The starting design is a nanobody with no settled place on its target, the biotin carboxyl carrier protein subunit of acetyl-CoA carboxylase from Thermoprotei. Structures and outcomes alike are computed, not measured: each shift in binding reflects how a model rates that variant's interface.

Target: MRRKFRVVLDGEVYEVEVEVEEGLSDLETLLRSLQTGIVRSVSTTGREVGARAEGAIQAPITGRVVEVRVKAGEMVDAGSTLVVMEAMKTRVEVRAPKRGRVREVYVKAGDVVKQGDPLLALA

Starting nanobody: QVQLQESGGGLVQAGGSLRLSCVASGRSISDDANVWFRQAPGKERKFVAAILGYVLLYAESVKGRFTISRDNAKNTVHLQMNSLKPEDTAVYYCHSLDLDSDEHYWGKGTQVTVSS

The two are predicted to dock like this:
Amino acid sequence: MRRKFRVVLDGEVYEVEVEVEEGLSDLETLLRSLQTGIVRSVSTTGREVGARAEGAIQAPITGRVVEVRVKAGEMVDAGSTLVVMEAMKTRVEVRAPKRGRVREVYVKAGDVVKQGDPLLALA
Amino acid sequence: QVQLQESGGGLVQAGGSLRLSCVASGRSISDDANVWFRQAPGKERKFVAAILGYVLLYAESVKGRFTISRDNAKNTVHLQMNSLKPEDTAVYYCHSLDLDSDEHYWGKGTQVTVSS
């Protein structure tokens, strides 16, 4: 996985790293961002939301919510699609990591969210 | 020794369906990024779909038509391809990426041909 960075030093622009703009390199960058978001959401417990923290499904990546496929009160199985997002021109489906009831939905279609933002609470 | 083996390719008429499978041996792929790529003759290899944990990714060109899934008990990744178009004609490659170690594993590919 590679990233391209531009460093400005004394008014001069330098390229300091290797980046492949599209294809496999872009995908690998997206996958690594998603991995970070997935690990973070597993580690986070009850940060700022008044509901119990161990049910919160967080945005795995910064992007736009395209569709919310569940409602508060709905029972979902592990693997059920909860939220569809778009990030880096890629459709991202966020699925339930476990069977549970949707307690609250924090987002709607059109919302822009940051990695780590709560999407919904699953109990 | 890690091996990925694709199957399920073939010739199908436009509008038809195929189901690809990628069976892994030598390691569990459930914690990897499991990816399908495709390559048409004379073209670059392109992303199709991926699964990582509870997150699924799809290229815009296949959204709504293709579904990626994983069967952890069989160490297998699937690609259900519906509403096939001639533009979907390509060799389809299974890829597994261990993001922690940067190890990349590739299958040999399976041909999908969609006729008009």

Numbering runs sequentially along each chain and follows no antibody scheme. All changes are in the nanobody, and each variant is built on and compared with the best design so far, the baseline.

V55H/L57K puts polar side chains in place of two aliphatic ones in CDR2, neither of which has a reliable partner. Predicted binding is reduced. The nanobody still has no dependable pose, so contacts cannot explain the drop.

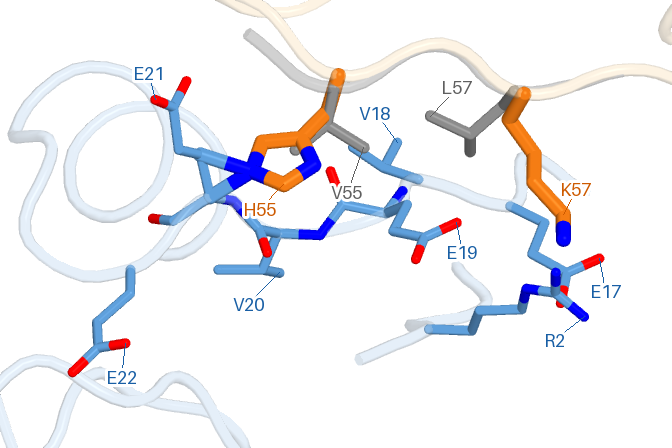
V55H/L57K near target R2 and E17 to E22, with the old binder laid onto the new pose, old side chains in gray, new ones in orange and target residues in blue. Dashes in these pictures mark polar contacts in a single prediction; the text counts only contacts that most of the models share.

L56Y/H104R changes one residue in CDR2 and one in CDR3, again with no known contacts to lose. The pair is predicted to strengthen binding and becomes the baseline. A defined pose emerges: Y56 lies against target R95 and makes a backbone-to-backbone hydrogen bond with target E93, as paired strands do. R104 forms a salt bridge with E28 on a target helix, though it also approaches the like-charged R32 there. Either anchor, or both, could be settling the complex.

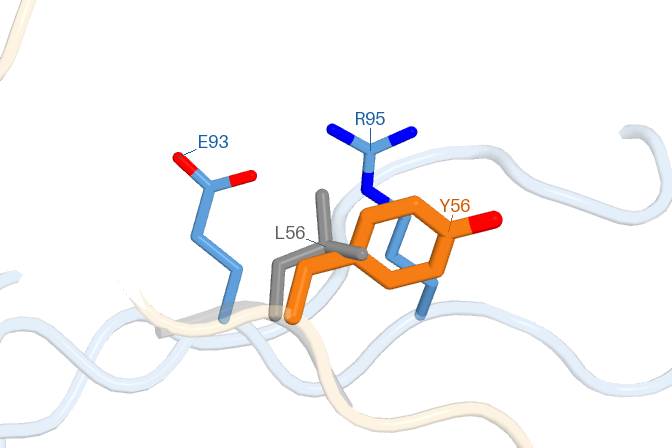
L56Y with target E93 and R95.

L99Y enlarges a CDR3 leucine that rests on target L31, R32 and Q35 and hydrogen-bonds to R32 through its backbone. It scores below the baseline. Tyrosine touches the same three residues and bonds to the backbone of target L31, but the bond to R32 goes, as does one from binder D100 to target Q35. The larger ring probably nudges the loop out of its fit.

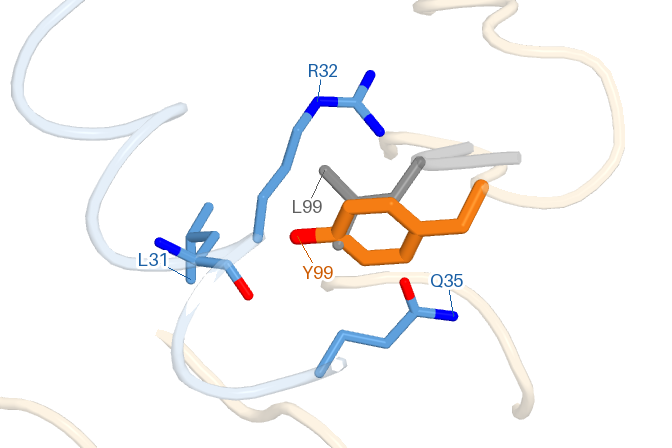
L99Y with target L31, R32 and Q35.

L52H alters a CDR2 leucine nestled among target L31, L34, Q35 and I38. Predicted binding is sharply reduced, and the pose becomes uncertain. A polar imidazole may be a poor match for this largely hydrophobic patch.

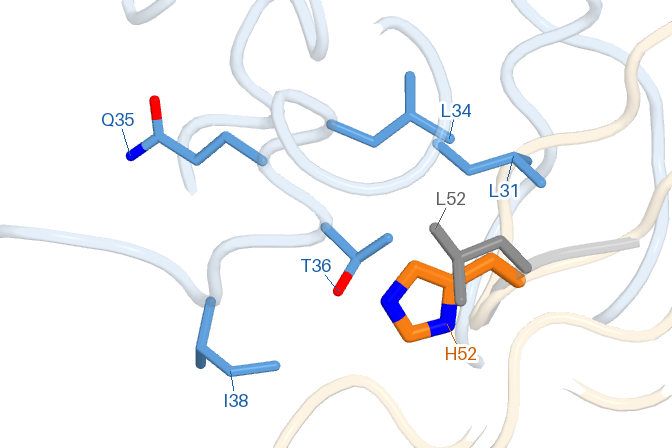
L52H with target L31, L34, Q35, T36 and I38.

L52K swaps the same leucine, on the same patch, for lysine. This is predicted to weaken binding, though less than histidine does. Lysine lies along target L31, L34 and T36 and hydrogen-bonds to the backbones of the first two, but both it and binder Y54 lose touch with target I38. Its flexible stem seems to replace only part of the leucine's packing.

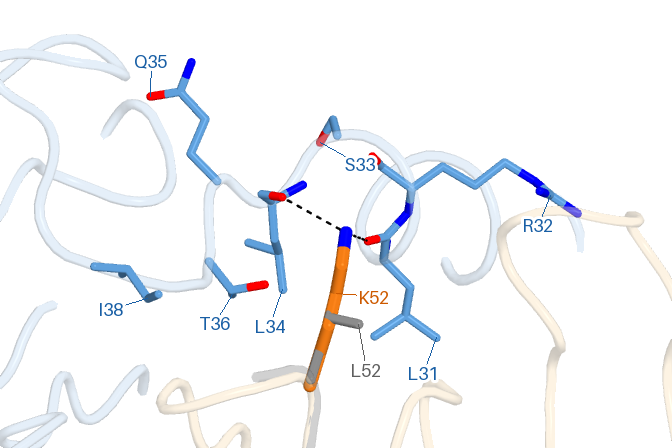
L52K with target L31 to T36 and I38.

Y56L restores the original leucine, removing the tyrosine that pairs with target E93 and leans on target R95. The variant scores far below the baseline and has no reliable pose, even with binder R104 still present. This isolates the tyrosine as important. Leucine could make the same backbone bond, so the ring presumably helps hold the strand in position.

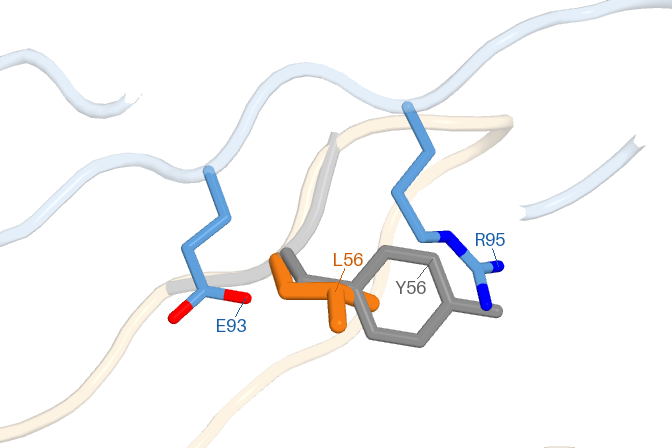
Y56L with target E93 and R95.

L52Y/Y58F changes the leucine on target L31, L34, Q35 and I38, along with a tyrosine that contacts target R91 and E93 and pairs with the R91 backbone. Predicted binding is improved, and both changes carry forward. Y52 covers target L34, Q35 and I38, F58 keeps its predecessor's contacts, and binder L57 now reaches target L30. The hydroxyl at 58 looks dispensable and a broad ring may suit the patch under 52, but the gain cannot be assigned to either alone.

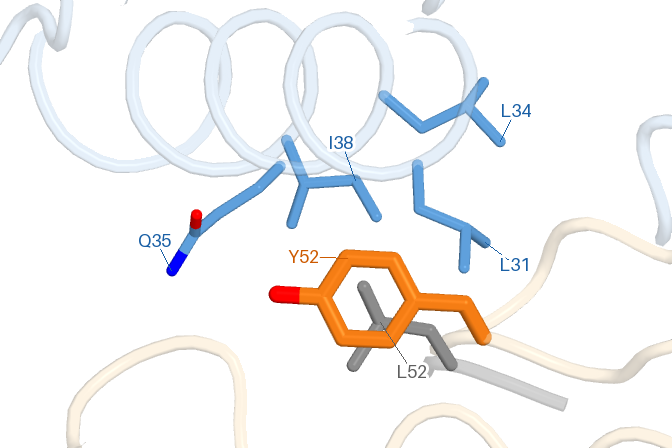
L52Y with target L31, L34, Q35 and I38.

L99N/D100E replaces the leucine on target L31, R32 and Q35 and lengthens the aspartate bonded to that same Q35. The result is weaker predicted binding. The pose shifts, leaving N99 just grazing target Q35 and V39, and E100 without a steady partner. CDR3 appears to lose its hold on the helix, through either change or both.

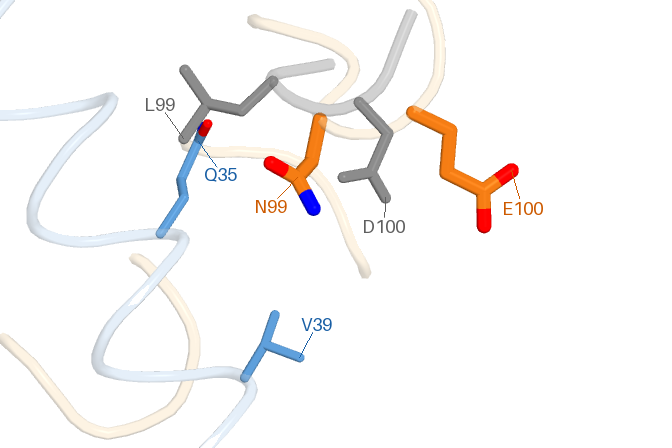
L99N/D100E with target Q35 and V39, the old binder laid onto the new pose.

G53A adds a methyl group to a CDR2 glycine that only brushes target I38. It scores above the baseline and is kept. Alanine now sits against that isoleucine, likely filling a small hydrophobic gap, and it may also stiffen the loop.

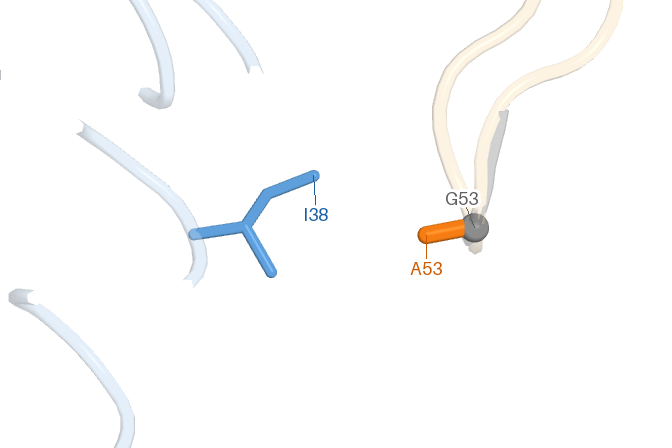
G53A with target I38.

L99H puts histidine where leucine meets target L31, R32 and Q35. Predicted binding falls steeply. Histidine contacts target Q35 and V39 instead, and the losses spread: binder V35 leaves target L27, binder L57 leaves target V92, and binder D100 loses its bond to target Q35. The leucine seems to help set the register of the wider interface.

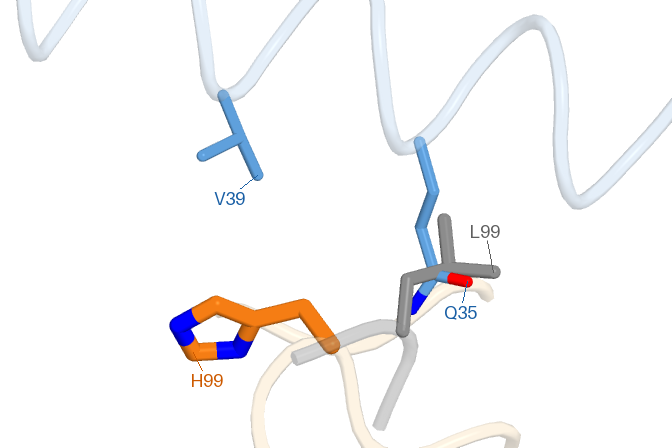
L99H with target Q35 and V39, the old binder laid onto the new pose.

F58R places a positive charge where phenylalanine lies across target R91 and E93, paired with the R91 backbone. It is predicted to weaken binding greatly, and no clear pose remains. Arginine could in principle pair with the glutamate, but losing the ring and approaching target R91 with a like charge may outweigh that.

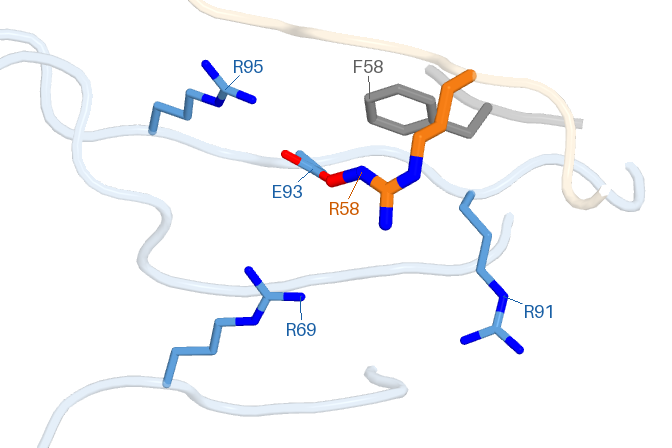
F58R with target R69, R91, E93 and R95.

Y52A/Y56L exchanges two rings for aliphatic side chains, one on target L34, Q35 and I38, the other on target R95. The variant ranks far below the baseline, with its placement unresolved. Y56L has already had this effect alone, so the result says little about alanine at 52.

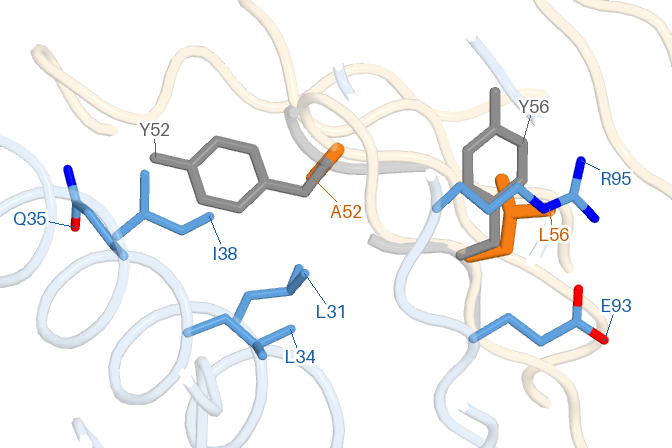
Y52A/Y56L laid onto the earlier design's pose, with target L31, L34, Q35, I38, E93 and R95.

A33K/L57F enlarges a CDR1 alanine touching target L31 and a CDR2 leucine lodged among target L30, L34, T90 and V92. Predicted binding is much reduced, and the nanobody no longer docks reliably. A charge against the target leucine, or a rigid ring crowded between helix and strand, could each be responsible.

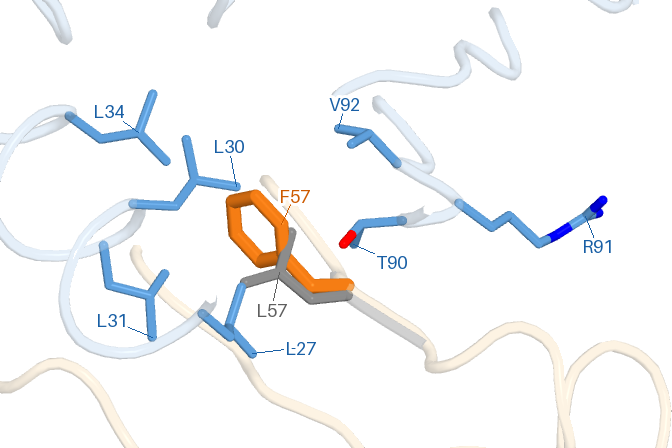
L57F with target L27, L30, L31, L34, T90, R91 and V92.

Y52G/Y54S shrinks the tyrosine on target L34, Q35 and I38, plus another that spans target I38 and V94 and pairs with the backbone of target R95. It scores far below the baseline and yields no trustworthy pose. The likely cause is lost packing around target I38, though the two changes cannot be separated.

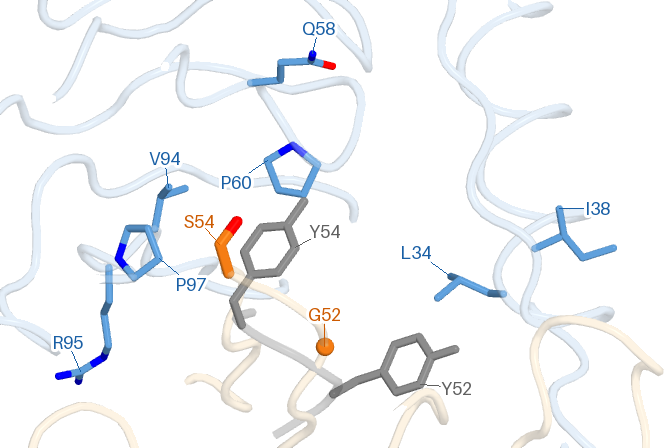
Y52G/Y54S with target L34, I38, Q58, P60, V94, R95 and P97.

L99V shortens the leucine on target L31, R32 and Q35 by one carbon. It is predicted to weaken binding markedly. Valine still meets target R32 and Q35, but it misses L31 and loses the backbone hydrogen bond to R32. Hydrophobicity alone appears insufficient here, and leucine's reach and shape probably matter.

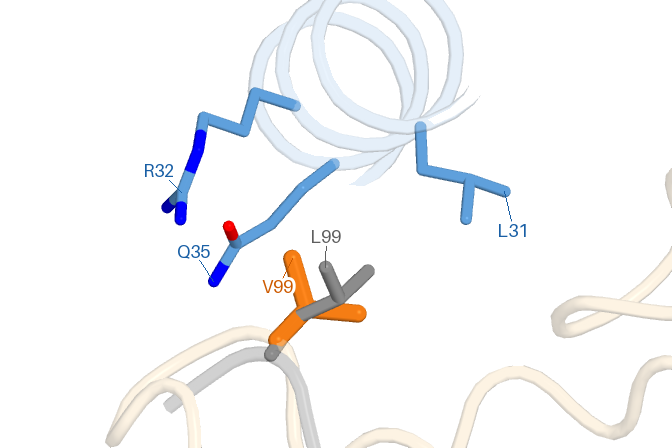
L99V with target L31, R32 and Q35.

Y56Q/F58H changes both rings lying over target R91, E93 and R95. Predicted binding is greatly reduced. Q56 keeps the backbone bond to target E93 and the contact with target R95, even adding a hydrogen bond to the latter. H58, however, only skims target T90, R91 and E93 and loses its backbone pairing. That points toward position 58, although the glutamine may also carry a cost.

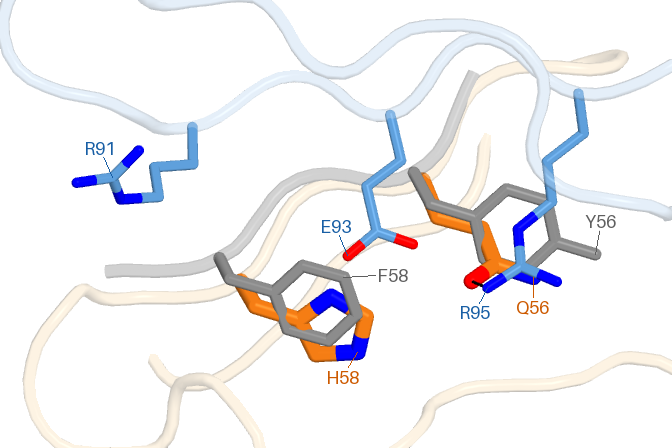
Y56Q/F58H with target R91, E93 and R95.

H95V/L97W changes two CDR3 residues, a histidine with no consistent target contact and a leucine that scarcely reaches target E28 and L31. Predicted binding is improved, and both are retained. W97 settles against those two helix residues, while binder V95 has no steady partner and binder V35 loses its contact with target L27. The indole plausibly fills space that leucine leaves open, but an indirect contribution from H95V cannot be excluded.

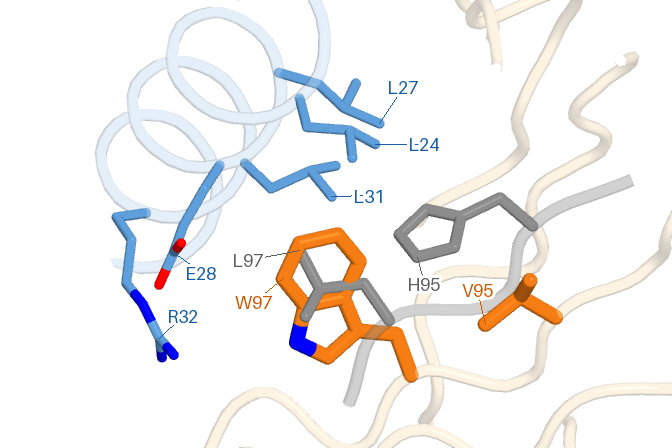
H95V/L97W with target L24, L27, E28, L31 and R32.

This variant is the best of the run. It carries L52Y/G53A/L56Y/Y58F/H95V/L97W/H104R, scores far above the start and has a confidently predicted interface.

Final nanobody: QVQLQESGGGLVQAGGSLRLSCVASGRSISDDANVWFRQAPGKERKFVAAIYAYVYLFAESVKGRFTISRDNAKNTVHLQMNSLKPEDTAVYYCVSWDLDSDERYWGKGTQVTVSS

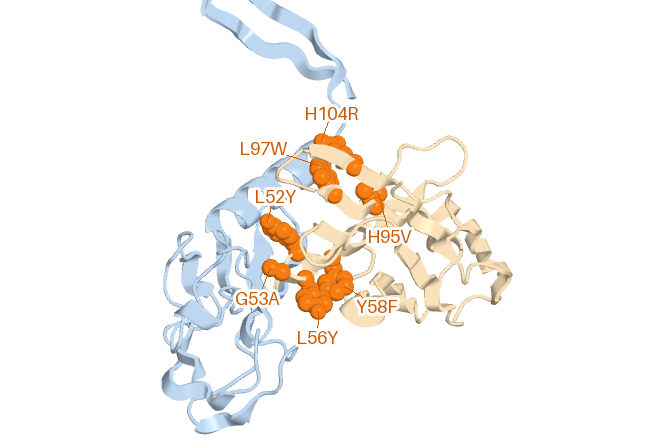
The whole final complex, with the target in pale blue, the binder in pale orange and side chains that differ from the start as orange spheres.

The predictions favor a binder that holds the target's strand and helix together. Along the strand, binder positions 54, 56 and 58 pair backbone to backbone with target R95, E93 and R91, and aromatic side chains fare best, here Y54, Y56 and F58. Binder L57 bridges strand and helix, while a large, mostly nonpolar residue at 52 and an alanine at 53 cover target I38.

On the helix, the favored design surrounds target L31 with binder A33, W97 and L99, and that last leucine outscores every replacement tried. Framework F37 and F47 cover target L27. Polar contacts complete the site, with binder R104 meeting target E28, binder D102 meeting target R32 and binder D100 meeting target Q35, though none of these is tested alone.

The predictions argue against histidine or lysine at 52, leucine at 56, arginine at 58 and even a conservative swap at 99. Stripping CDR2 rings in pairs, or enlarging 33 and 57 together, is also disfavored. A new hydrogen bond is not expected to repay lost packing or broken backbone pairing on this target.